What does the helical face of MntR ask of a nanobody?

The target here is MntR from Desulfovibrionaceae, a transcriptional regulator of a family known for responding to manganese, and the binder is a 117-residue nanobody. The chemical problem is a mixed surface. Most of the site is helical, and it sets greasy patches among many charged side chains, both basic and acidic. A binder has to cover the greasy parts while giving the charges suitable partners. Everything below is computed, not measured: each reported effect rests on how favorably a structure prediction model rates the interface, and the structures are models too. Whether any of these designs really binds is unknown.

Target sequence: MQKPDVAKQPALTPVLENYLEVIFRIEAKDGAVRASSIADMANVTRSTVTGAVKLLKDMGYVEYSPYSLIYLTDKGKDIGRKIAHRHFVFGAFLEKILMLNPEDADVTACALEHVVPEHIVQRLGEFVLFLKSRPEMWSDWQETFKRENIFKSSHTAATIAETLGGKRRGS
Starting nanobody: QVQLVESGGGLVQSGDSLRLSCTASGRTLSDLLVGWYRQAPGKRRELVADIFPSGFTNYADSVKGRFTISRDNTKDTVYLQMNSLKPEDTAVYYCNAIDLYRDESYWGKGTQVTVSS

Folding the sequences together gives this model.
Amino acid sequence: MQKPDVAKQPALTPVLENYLEVIFRIEAKDGAVRASSIADMANVTRSTVTGAVKLLKDMGYVEYSPYSLIYLTDKGKDIGRKIAHRHFVFGAFLEKILMLNPEDADVTACALEHVVPEHIVQRLGEFVLFLKSRPEMWSDWQETFKRENIFKSSHTAATIAETLGGKRRGS
Amino acid sequence: QVQLVESGGGLVQSGDSLRLSCTASGRTLSDLLVGWYRQAPGKRRELVADIFPSGFTNYADSVKGRFTISRDNTKDTVYLQMNSLKPEDTAVYYCNAIDLYRDESYWGKGTQVTVSS
Repeated sequence: MQKPDVAKQPALTPVLENYLEVIFRIEAKDGAVRASSIADMANVTRSTVTGAVKLLKDMGYVEYSPYSLIYLTDKGKDIGRKIAHRHFVFGAFLEKILMLNPEDADVTACALEHVVPEHIVQRLGEFVLFLKSRPEMWSDWQETFKRENIFKSSHTAATIAETLGGKRRGS
Repeated sequence: QVQLVESGGGLVQSGDSLRLSCTASGRTLSDLLVGWYRQAPGKRRELVADIFPSGFTNYADSVKGRFTISRDNTKDTVYLQMNSLKPEDTAVYYCNAIDLYRDESYWGKGTQVTVSS
């Protein structure tokens, strides 16, 4: 097996991958990407965005110049699609199958999407789609989970907190 | 040498359907992230839909509910079913295929889709 390596290019960090994903989402929705839109979505300053975008341009992922919109190159689109897919697969699994709070699922998906090997993401995606093709099994799982608490635990954080007079926070 | 070939484009009326096909030579599509892009006159090329080896699909907001991407591994073909076509869908449609683990991507030459009012 060859070891593909993008020689002469700095490694794409998880932070820069997040910016590519944000740019990808904005481009897909609006057709045009402004630094201010990235800053708003990523909840960072515009100067931070400008620094990241310049790095992404130097790496060949975006087209950018002063007073211009930001556009993904084909290389940038390829990476953005891969990252967005990873986020979607983990989000679907965590929120829809494991029935976790949507915010917890999204935050956790964001953390996972940069560290999980691609072949695992693809296998998880296959499993998610398998379950979706069987809506009766999915509904039965949800009803059983709610009714029977099939993961039973007399020592969960919520149970322990209630026993000691505390209460589990969250949704 | 990997070569992608699109087919199925043409001239249709608003509300009609078309099905585009993408096939490959030199490599199977089943292992690849395959997508359809389109480029209208005077506009940048945009992703329309894609399908991962896992089977997951993504769609541009403008085509959700009207277009369906699918993969037939027995024919090594990826399809884009385009229903309820609108004049704004007029573009050259390109097949693209990406190796998820290597920096390799392939492009077809495109097929014209024209939707008249």

Numbering runs sequentially along each chain, so the nanobody numbers are not from an antibody scheme. In the starting model, binder Arg44 and Arg45 (framework) form salt bridges with target Glu63 and Asp74, and binder Asp50 (CDR2) forms one with target Arg81. Binder Phe52 and Phe56 (CDR2) cover the greasy patch around target Phe88, while CDR3 lies along target Asp78, Lys82, Glu118 and His119. In each candidate below, the parent sequence is the best design up to that point.

1. The p.Pro53Arg, p.Ser54Glu variant is predicted to bind the target far better, so both changes carry forward. The two sites are neighbors in CDR2. Pro53 only sits near target Gln122 and Glu126, while Ser54 hydrogen-bonds to Gln122 and packs against Gln122 and Gly125. In the new model, the Arg53 side chain hydrogen-bonds to both the side chain and backbone of Gln122 and rests on Leu129. Glu54 hydrogen-bonds to His85, packs against Val89, Gly125 and Leu129, and uses its backbone to reach Lys132. Binder Phe52 also gains Ala84 and Phe88, though Phe56 gives up Val89, Val128 and Leu129. A likely reason is that two long polar side chains find more partners here than the short pair did, but the changes came together and can't be ranked.

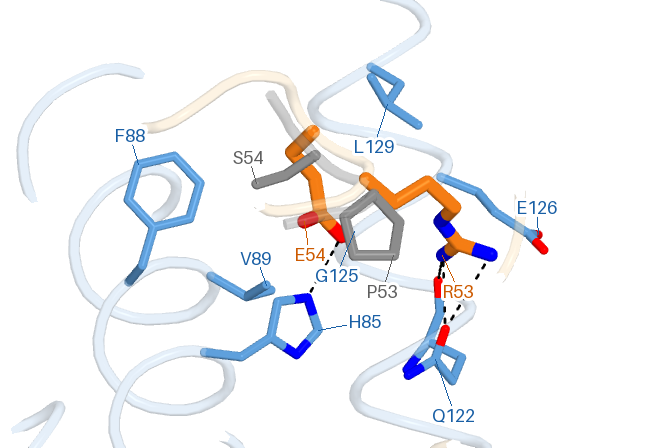
p.Pro53Arg and p.Ser54Glu, old side chains gray and new ones orange, with target His85, Phe88, Val89, Gln122, Gly125, Glu126 and Leu129 in blue. Here and below, any dashes link polar atoms that lie close in one sampled model; the text counts only contacts that most of the models share.

2. The p.Arg53Tyr, p.Asp103Glu variant is set against the parent sequence, and its predicted binding to the target is found to be far inferior. The parent stays. There, Arg53 (CDR2) holds Gln122 and Leu129, and Asp103 (CDR3) forms a salt bridge with target Lys82. The model finds no reliable placement for the new pair, so there are no new contacts to read. Tyr lacks the charge and reach of Arg, which may matter, whereas Glu keeps the negative charge of Asp and differs mainly in length. Nothing here separates the two effects.

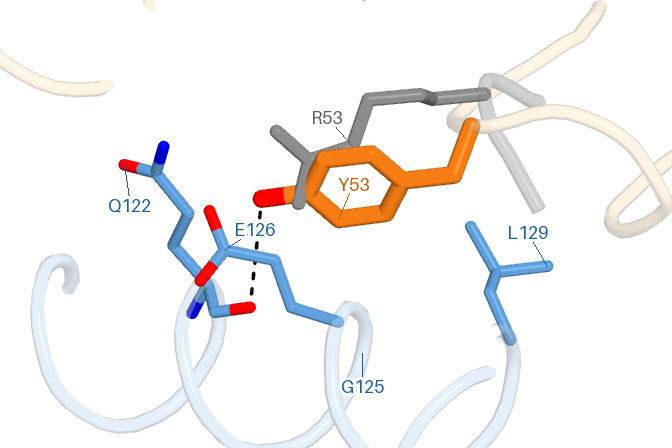
p.Arg53Tyr beside target Gln122, Gly125, Glu126 and Leu129.

3. With p.Phe52Arg, p.Arg53Gln and p.Asp103Val in place, the binder is predicted to underperform the parent sequence by a wide margin, and none of the three is kept. In the parent, Phe52 (CDR2) packs against target Ala84, His85 and Phe88, Arg53 holds Gln122, and Asp103 pairs with Lys82. The variant has no dependable bound model. Plausibly, Arg suits the greasy spot under Phe52 poorly, and Val cannot pair with a lysine, but the blame can't be divided.

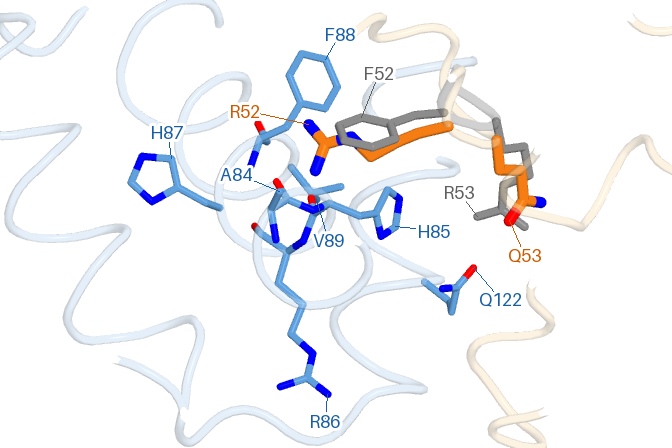
p.Phe52Arg and p.Arg53Gln laid onto the earlier design's pose, with target Ala84, His85, Arg86, His87, Phe88, Val89 and Gln122.

4. Where p.Leu100Phe is made, this binder's predicted affinity slips a long way, so Leu100 stays. This CDR3 residue packs against target Lys82 and Glu118, and Phe packs against the same two. The only listed loss is elsewhere, where binder Trp107 no longer packs against target Asp74. The contacts don't account for so large a drop. The extra bulk of Phe may fit poorly in this background, but that is a guess.

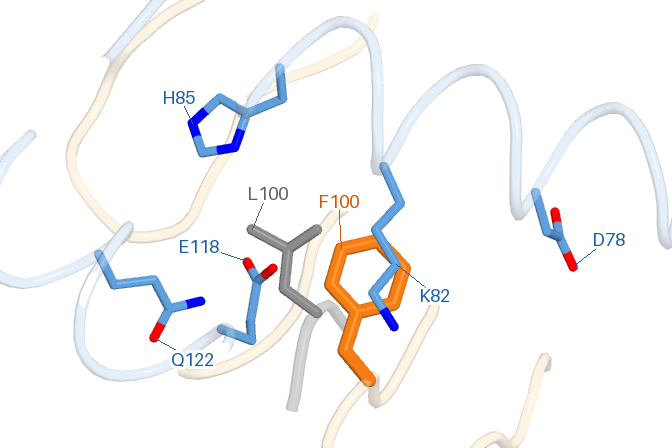
p.Leu100Phe beside target Asp78, Lys82, His85, Glu118 and Gln122.

5. The p.Gly35Ala, p.Arg53Gln variant is predicted to bind the target far worse, and the parent sequence stands. Gly35, in CDR1, merely sits near target Arg81, and Ala does the same. The visible difference is at 53: Arg holds Gln122 by hydrogen bonds and packs on Leu129, while Gln only hovers near Gln122, Glu126 and Leu129. Binder Tyr101 picks up a hydrogen bond to Gln122, evidently without making up the difference. The shorter, uncharged Gln probably grips less well, though the change at 35 can't be excluded.

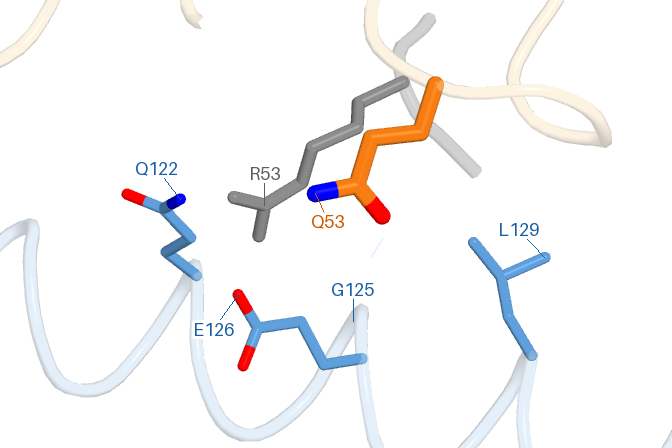
p.Arg53Gln beside target Gln122, Gly125, Glu126 and Leu129.

6. The p.Arg53Leu, p.Asn96Asp variant is set against the parent sequence, and its predicted binding is found to be far inferior. Neither change is kept. In the parent, Arg53 holds Gln122, and Asn96 (CDR3) hydrogen-bonds to target Arg81. The variant's bound pose is too uncertain to interpret. Leu cannot replace the hydrogen bonds of Arg, which may be part of the problem. Asp next to an arginine looks reasonable on charge alone, so its share in the result is unclear.

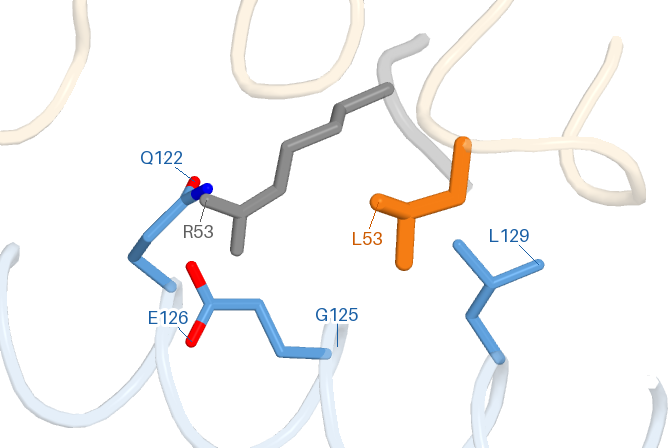
p.Arg53Leu, from the candidate that also changes Asn96, beside target Gln122, Gly125, Glu126 and Leu129.

7. With p.Arg53Leu and p.Asp103Glu in place, the binder is predicted to fall far short of the parent sequence, which carries on unchanged. The contacts at stake are Arg53 with Gln122 and Leu129, and the salt bridge from Asp103 to Lys82. Again the model does not settle on a trustworthy pose. The loss of a hydrogen-bonding side chain at 53 is the simpler suspect, since Glu at 103 could still pair with lysine in principle, but this pair doesn't test either change alone.

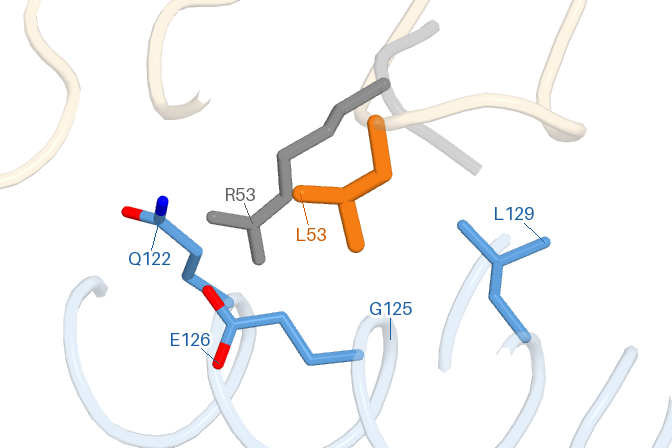
p.Arg53Leu, from the candidate that also changes Asp103, beside target Gln122, Gly125, Glu126 and Leu129.

8. Where p.Arg53Ala, p.Glu54Ser and p.Leu100Gly are made, this binder's predicted affinity drops steeply, and the parent sequence is retained. All three positions touch the target in the parent: Arg53 at Gln122 and Leu129, Glu54 at His85, Val89, Gly125, Leu129 and Lys132, and Leu100 at Lys82 and Glu118. No new contacts can be trusted. Each replacement is smaller than the original, so lost contact surface is a fair inference for the group, not for any one member.

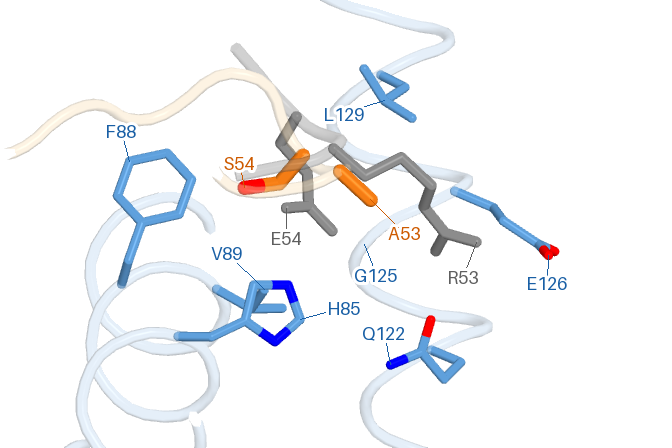
p.Arg53Ala and p.Glu54Ser laid onto the earlier design's pose, with target His85, Phe88, Val89, Gln122, Gly125, Glu126 and Leu129.

9. The p.Val34Gln, p.Gly35Glu, p.Phe56Trp variant is predicted to bind the target far worse, so all three are dropped. Val34 and Gly35 (CDR1) lie close to target Arg81 without firm contact, and Phe56 (CDR2) packs on target Phe88. The variant gives no clear bound arrangement. Trp is still aromatic, so polarity doesn't explain a problem at 56. Larger side chains at all three positions may crowd the fit, but the contacts can't confirm it.

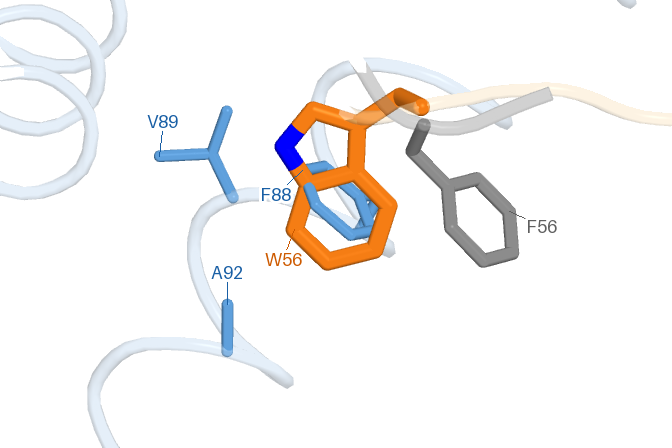
p.Phe56Trp laid onto the earlier design's pose, with target Phe88, Val89 and Ala92.

10. The p.Glu54Tyr variant is set against the parent sequence, and its predicted binding to the target is found to be far inferior. Glu54 stays. This is a single change, so the effect belongs to position 54. Tyr still packs against Val89, Gly125 and Leu129 and gains a hydrogen bond to Gln122, but the bond to His85 and the backbone bond to Lys132 disappear. Nearby, Phe52 loses Ala84, Arg53 loses Leu129 and Leu100 loses Lys82. Apparently the bulkier, uncharged Tyr keeps the local packing at the expense of its neighbors.

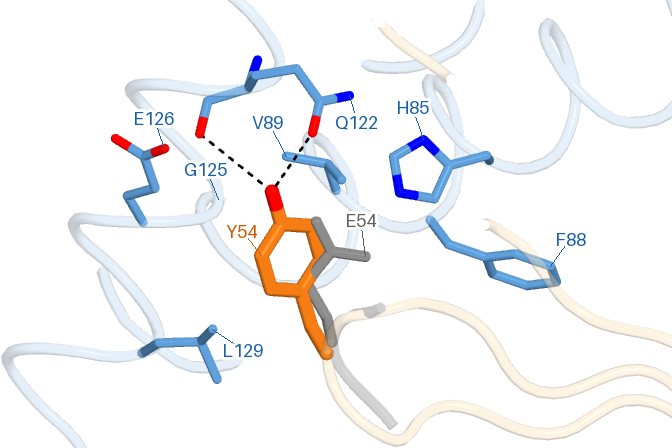
p.Glu54Tyr beside target His85, Phe88, Val89, Gln122, Gly125, Glu126 and Leu129.

11. With p.Asp103Tyr in place, the binder is predicted to underperform the parent sequence badly, and Asp103 is kept. This is another single change, in CDR3. Asp103 forms a salt bridge with target Lys82, while the Tyr version has no pose worth reading. The likely reason is charge: Tyr is neutral and cannot form that salt bridge.

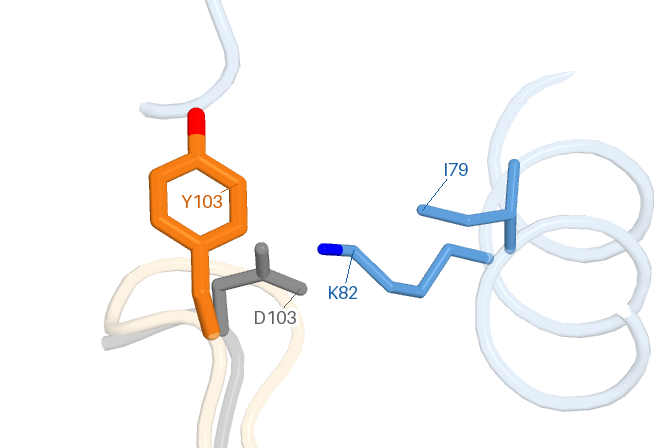
p.Asp103Tyr laid onto the earlier design's pose, with target Ile79 and Lys82.

12. Where p.Gly35Phe and p.Tyr101Lys are made, this binder's predicted affinity falls sharply, so the parent sequence holds. Gly35 sits near Arg81 in a spot with little contact, and Tyr101 (CDR3) packs against target His119 and Gln122. The variant's placement is unreliable. Phe is far larger than Gly, and Lys gives up an aromatic ring. Either could hurt, and the pair doesn't say which.

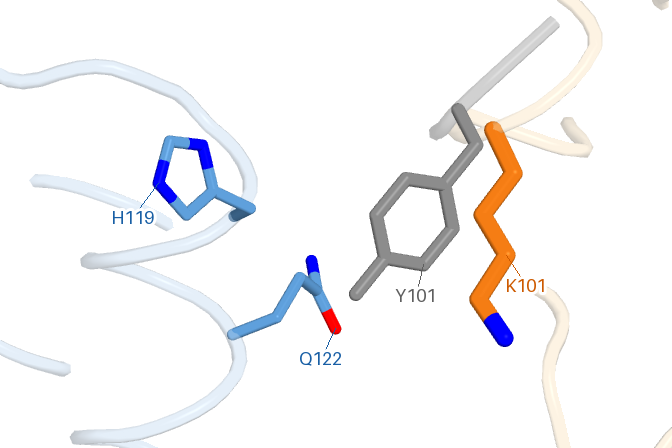
p.Tyr101Lys laid onto the earlier design's pose, with target His119 and Gln122.

13. The p.Phe52Met, p.Ile98Gln, p.Tyr101His variant is predicted to bind the target far worse, and none of its changes carries forward. Met52 keeps only His85, where Phe52 also covers Ala84 and Phe88. In CDR3, Gln98 gains hydrogen bonds to Arg81 and the backbone of Asp78 but no longer packs on Arg81 or Lys82. His101 packs against Glu118 and His119 and hydrogen-bonds to Gln122. Elsewhere, Leu47 loses Arg81, Arg53 loses Leu129, and Glu54 loses its backbone bond to Lys132. The added hydrogen bonds seem not to repay the lost packing, though no single change can be blamed.

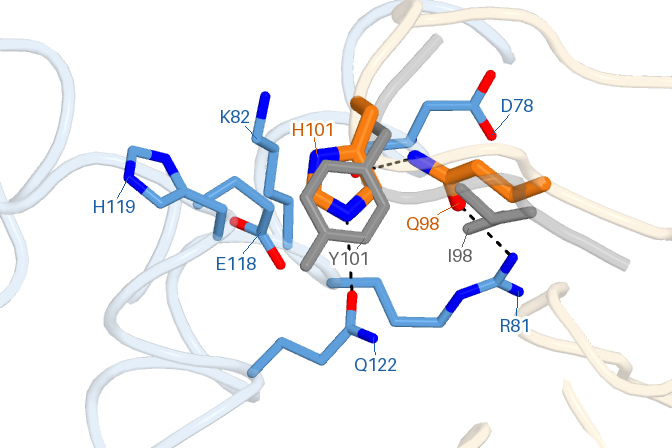
p.Ile98Gln and p.Tyr101His beside target Asp78, Arg81, Lys82, Glu118, His119 and Gln122.

14. The p.Asn58Met variant is set against the parent sequence, and its predicted binding to the target is found to be superior. Met58 joins the parent. Asn58, late in CDR2, has no steady contact with the target. Met58 packs against Phe24, Arg81, Ala84 and Phe88, and binder Phe56 gains Val89, while Trp107 lets go of Asp74. A flexible, greasy side chain plausibly suits this largely nonpolar pocket better than a polar one, and as a single change it earns the credit.

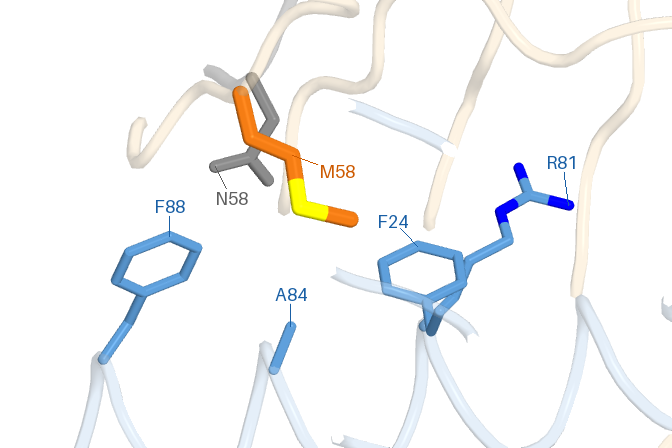
p.Asn58Met beside target Phe24, Arg81, Ala84 and Phe88.

15. With p.Leu33Thr, p.Phe56Gly and p.Leu100Phe in place, the binder is predicted to outperform the parent sequence, and all three are kept. Thr33 (CDR1) loses the packing of Leu on Arg81, and Gly56 leaves only a loose approach to Phe88 where Phe had packed on Phe88, Val89 and Ala92. Phe100 packs on Arg81 as well as Lys82 and His85. Glu54 now reaches Phe88 and Val89, and Arg45 gains a backbone bond to Lys77. In exchange, Tyr37 and Ile98 lose packing on Arg81, and Met58 loses Phe88. Perhaps removing bulk at 56 makes room for other contacts, but the gain belongs to the trio.

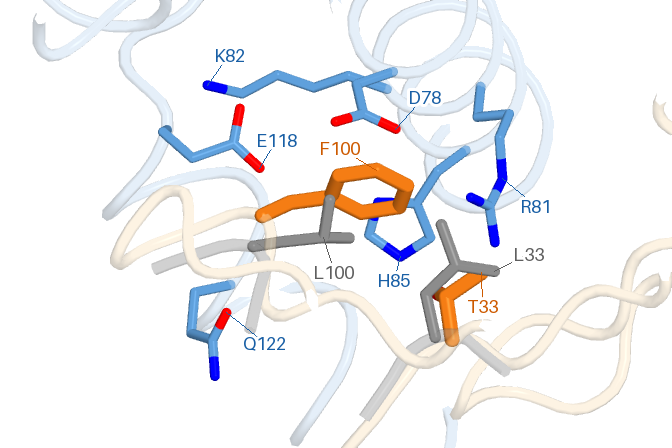
p.Leu33Thr and p.Leu100Phe beside target Asp78, Arg81, Lys82, His85, Glu118 and Gln122.

16. Where p.Phe52Ser, p.Gly56Ala and p.Phe100Leu are made, this binder's predicted affinity slips far below the parent sequence, which remains in place. Phe52 packs against Ala84, His85 and Phe88, Gly56 lies near Phe88, and Phe100 covers Arg81, Lys82 and His85. The variant yields no confident arrangement. Small, polar Ser is a poor substitute for Phe on a greasy patch, which may contribute, but the other two changes are not isolated.

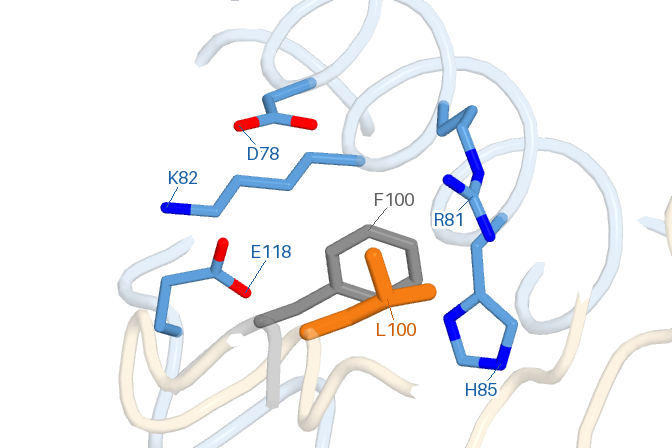
p.Phe100Leu beside target Asp78, Arg81, Lys82, His85 and Glu118.

The overall best is therefore the design from candidate 15, predicted to bind far better than the starting nanobody.

Final nanobody: QVQLVESGGGLVQSGDSLRLSCTASGRTLSDLTVGWYRQAPGKRRELVADIFREGGTMYADSVKGRFTISRDNTKDTVYLQMNSLKPEDTAVYYCNAIDFYRDESYWGKGTQVTVSS

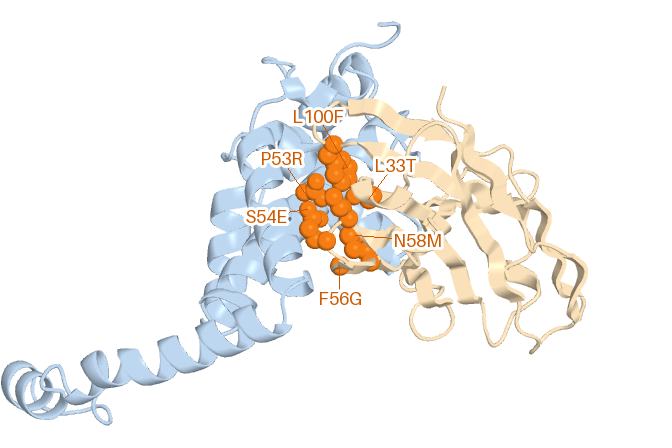
The whole final complex, target pale blue and binder pale orange, with the side chains that differ from the start as orange spheres.

So what does this target want from a binder? The predictions favor matched charges around the edge: Arg44 for target Glu63, Arg45 for Asp74, Asp50 for Arg81 and Asp103 for Lys82. Only the last was tested by mutation. Tyr at 103 fails on its own, and Glu and Val fail in combinations.

In CDR2, they favor an aromatic Phe52 over Ala84, His85 and Phe88, a greasy Met58 near Phe24 and Ala84, and Glu54 reaching His85. Met58 over Asn, and Glu54 over Tyr, rest on single changes. Arg53 looks valuable for holding Gln122, since Tyr, Gln, Leu and Ala all appear in weaker candidates, but always with other changes.

In CDR3, keep Tyr101 against Glu118, His119 and Gln122, and Asn96 by Arg81, with the caution that their replacements were only tried in groups. Position 100 depends on context: Phe is unfavorable alone in the earlier background, yet belongs to the best design alongside Thr33 and Gly56.

What to avoid, as far as the predictions go, is a neutral side chain opposite Lys82, polar or shortened replacements for Phe52, and added bulk at Gly35, though the last two come only from grouped changes.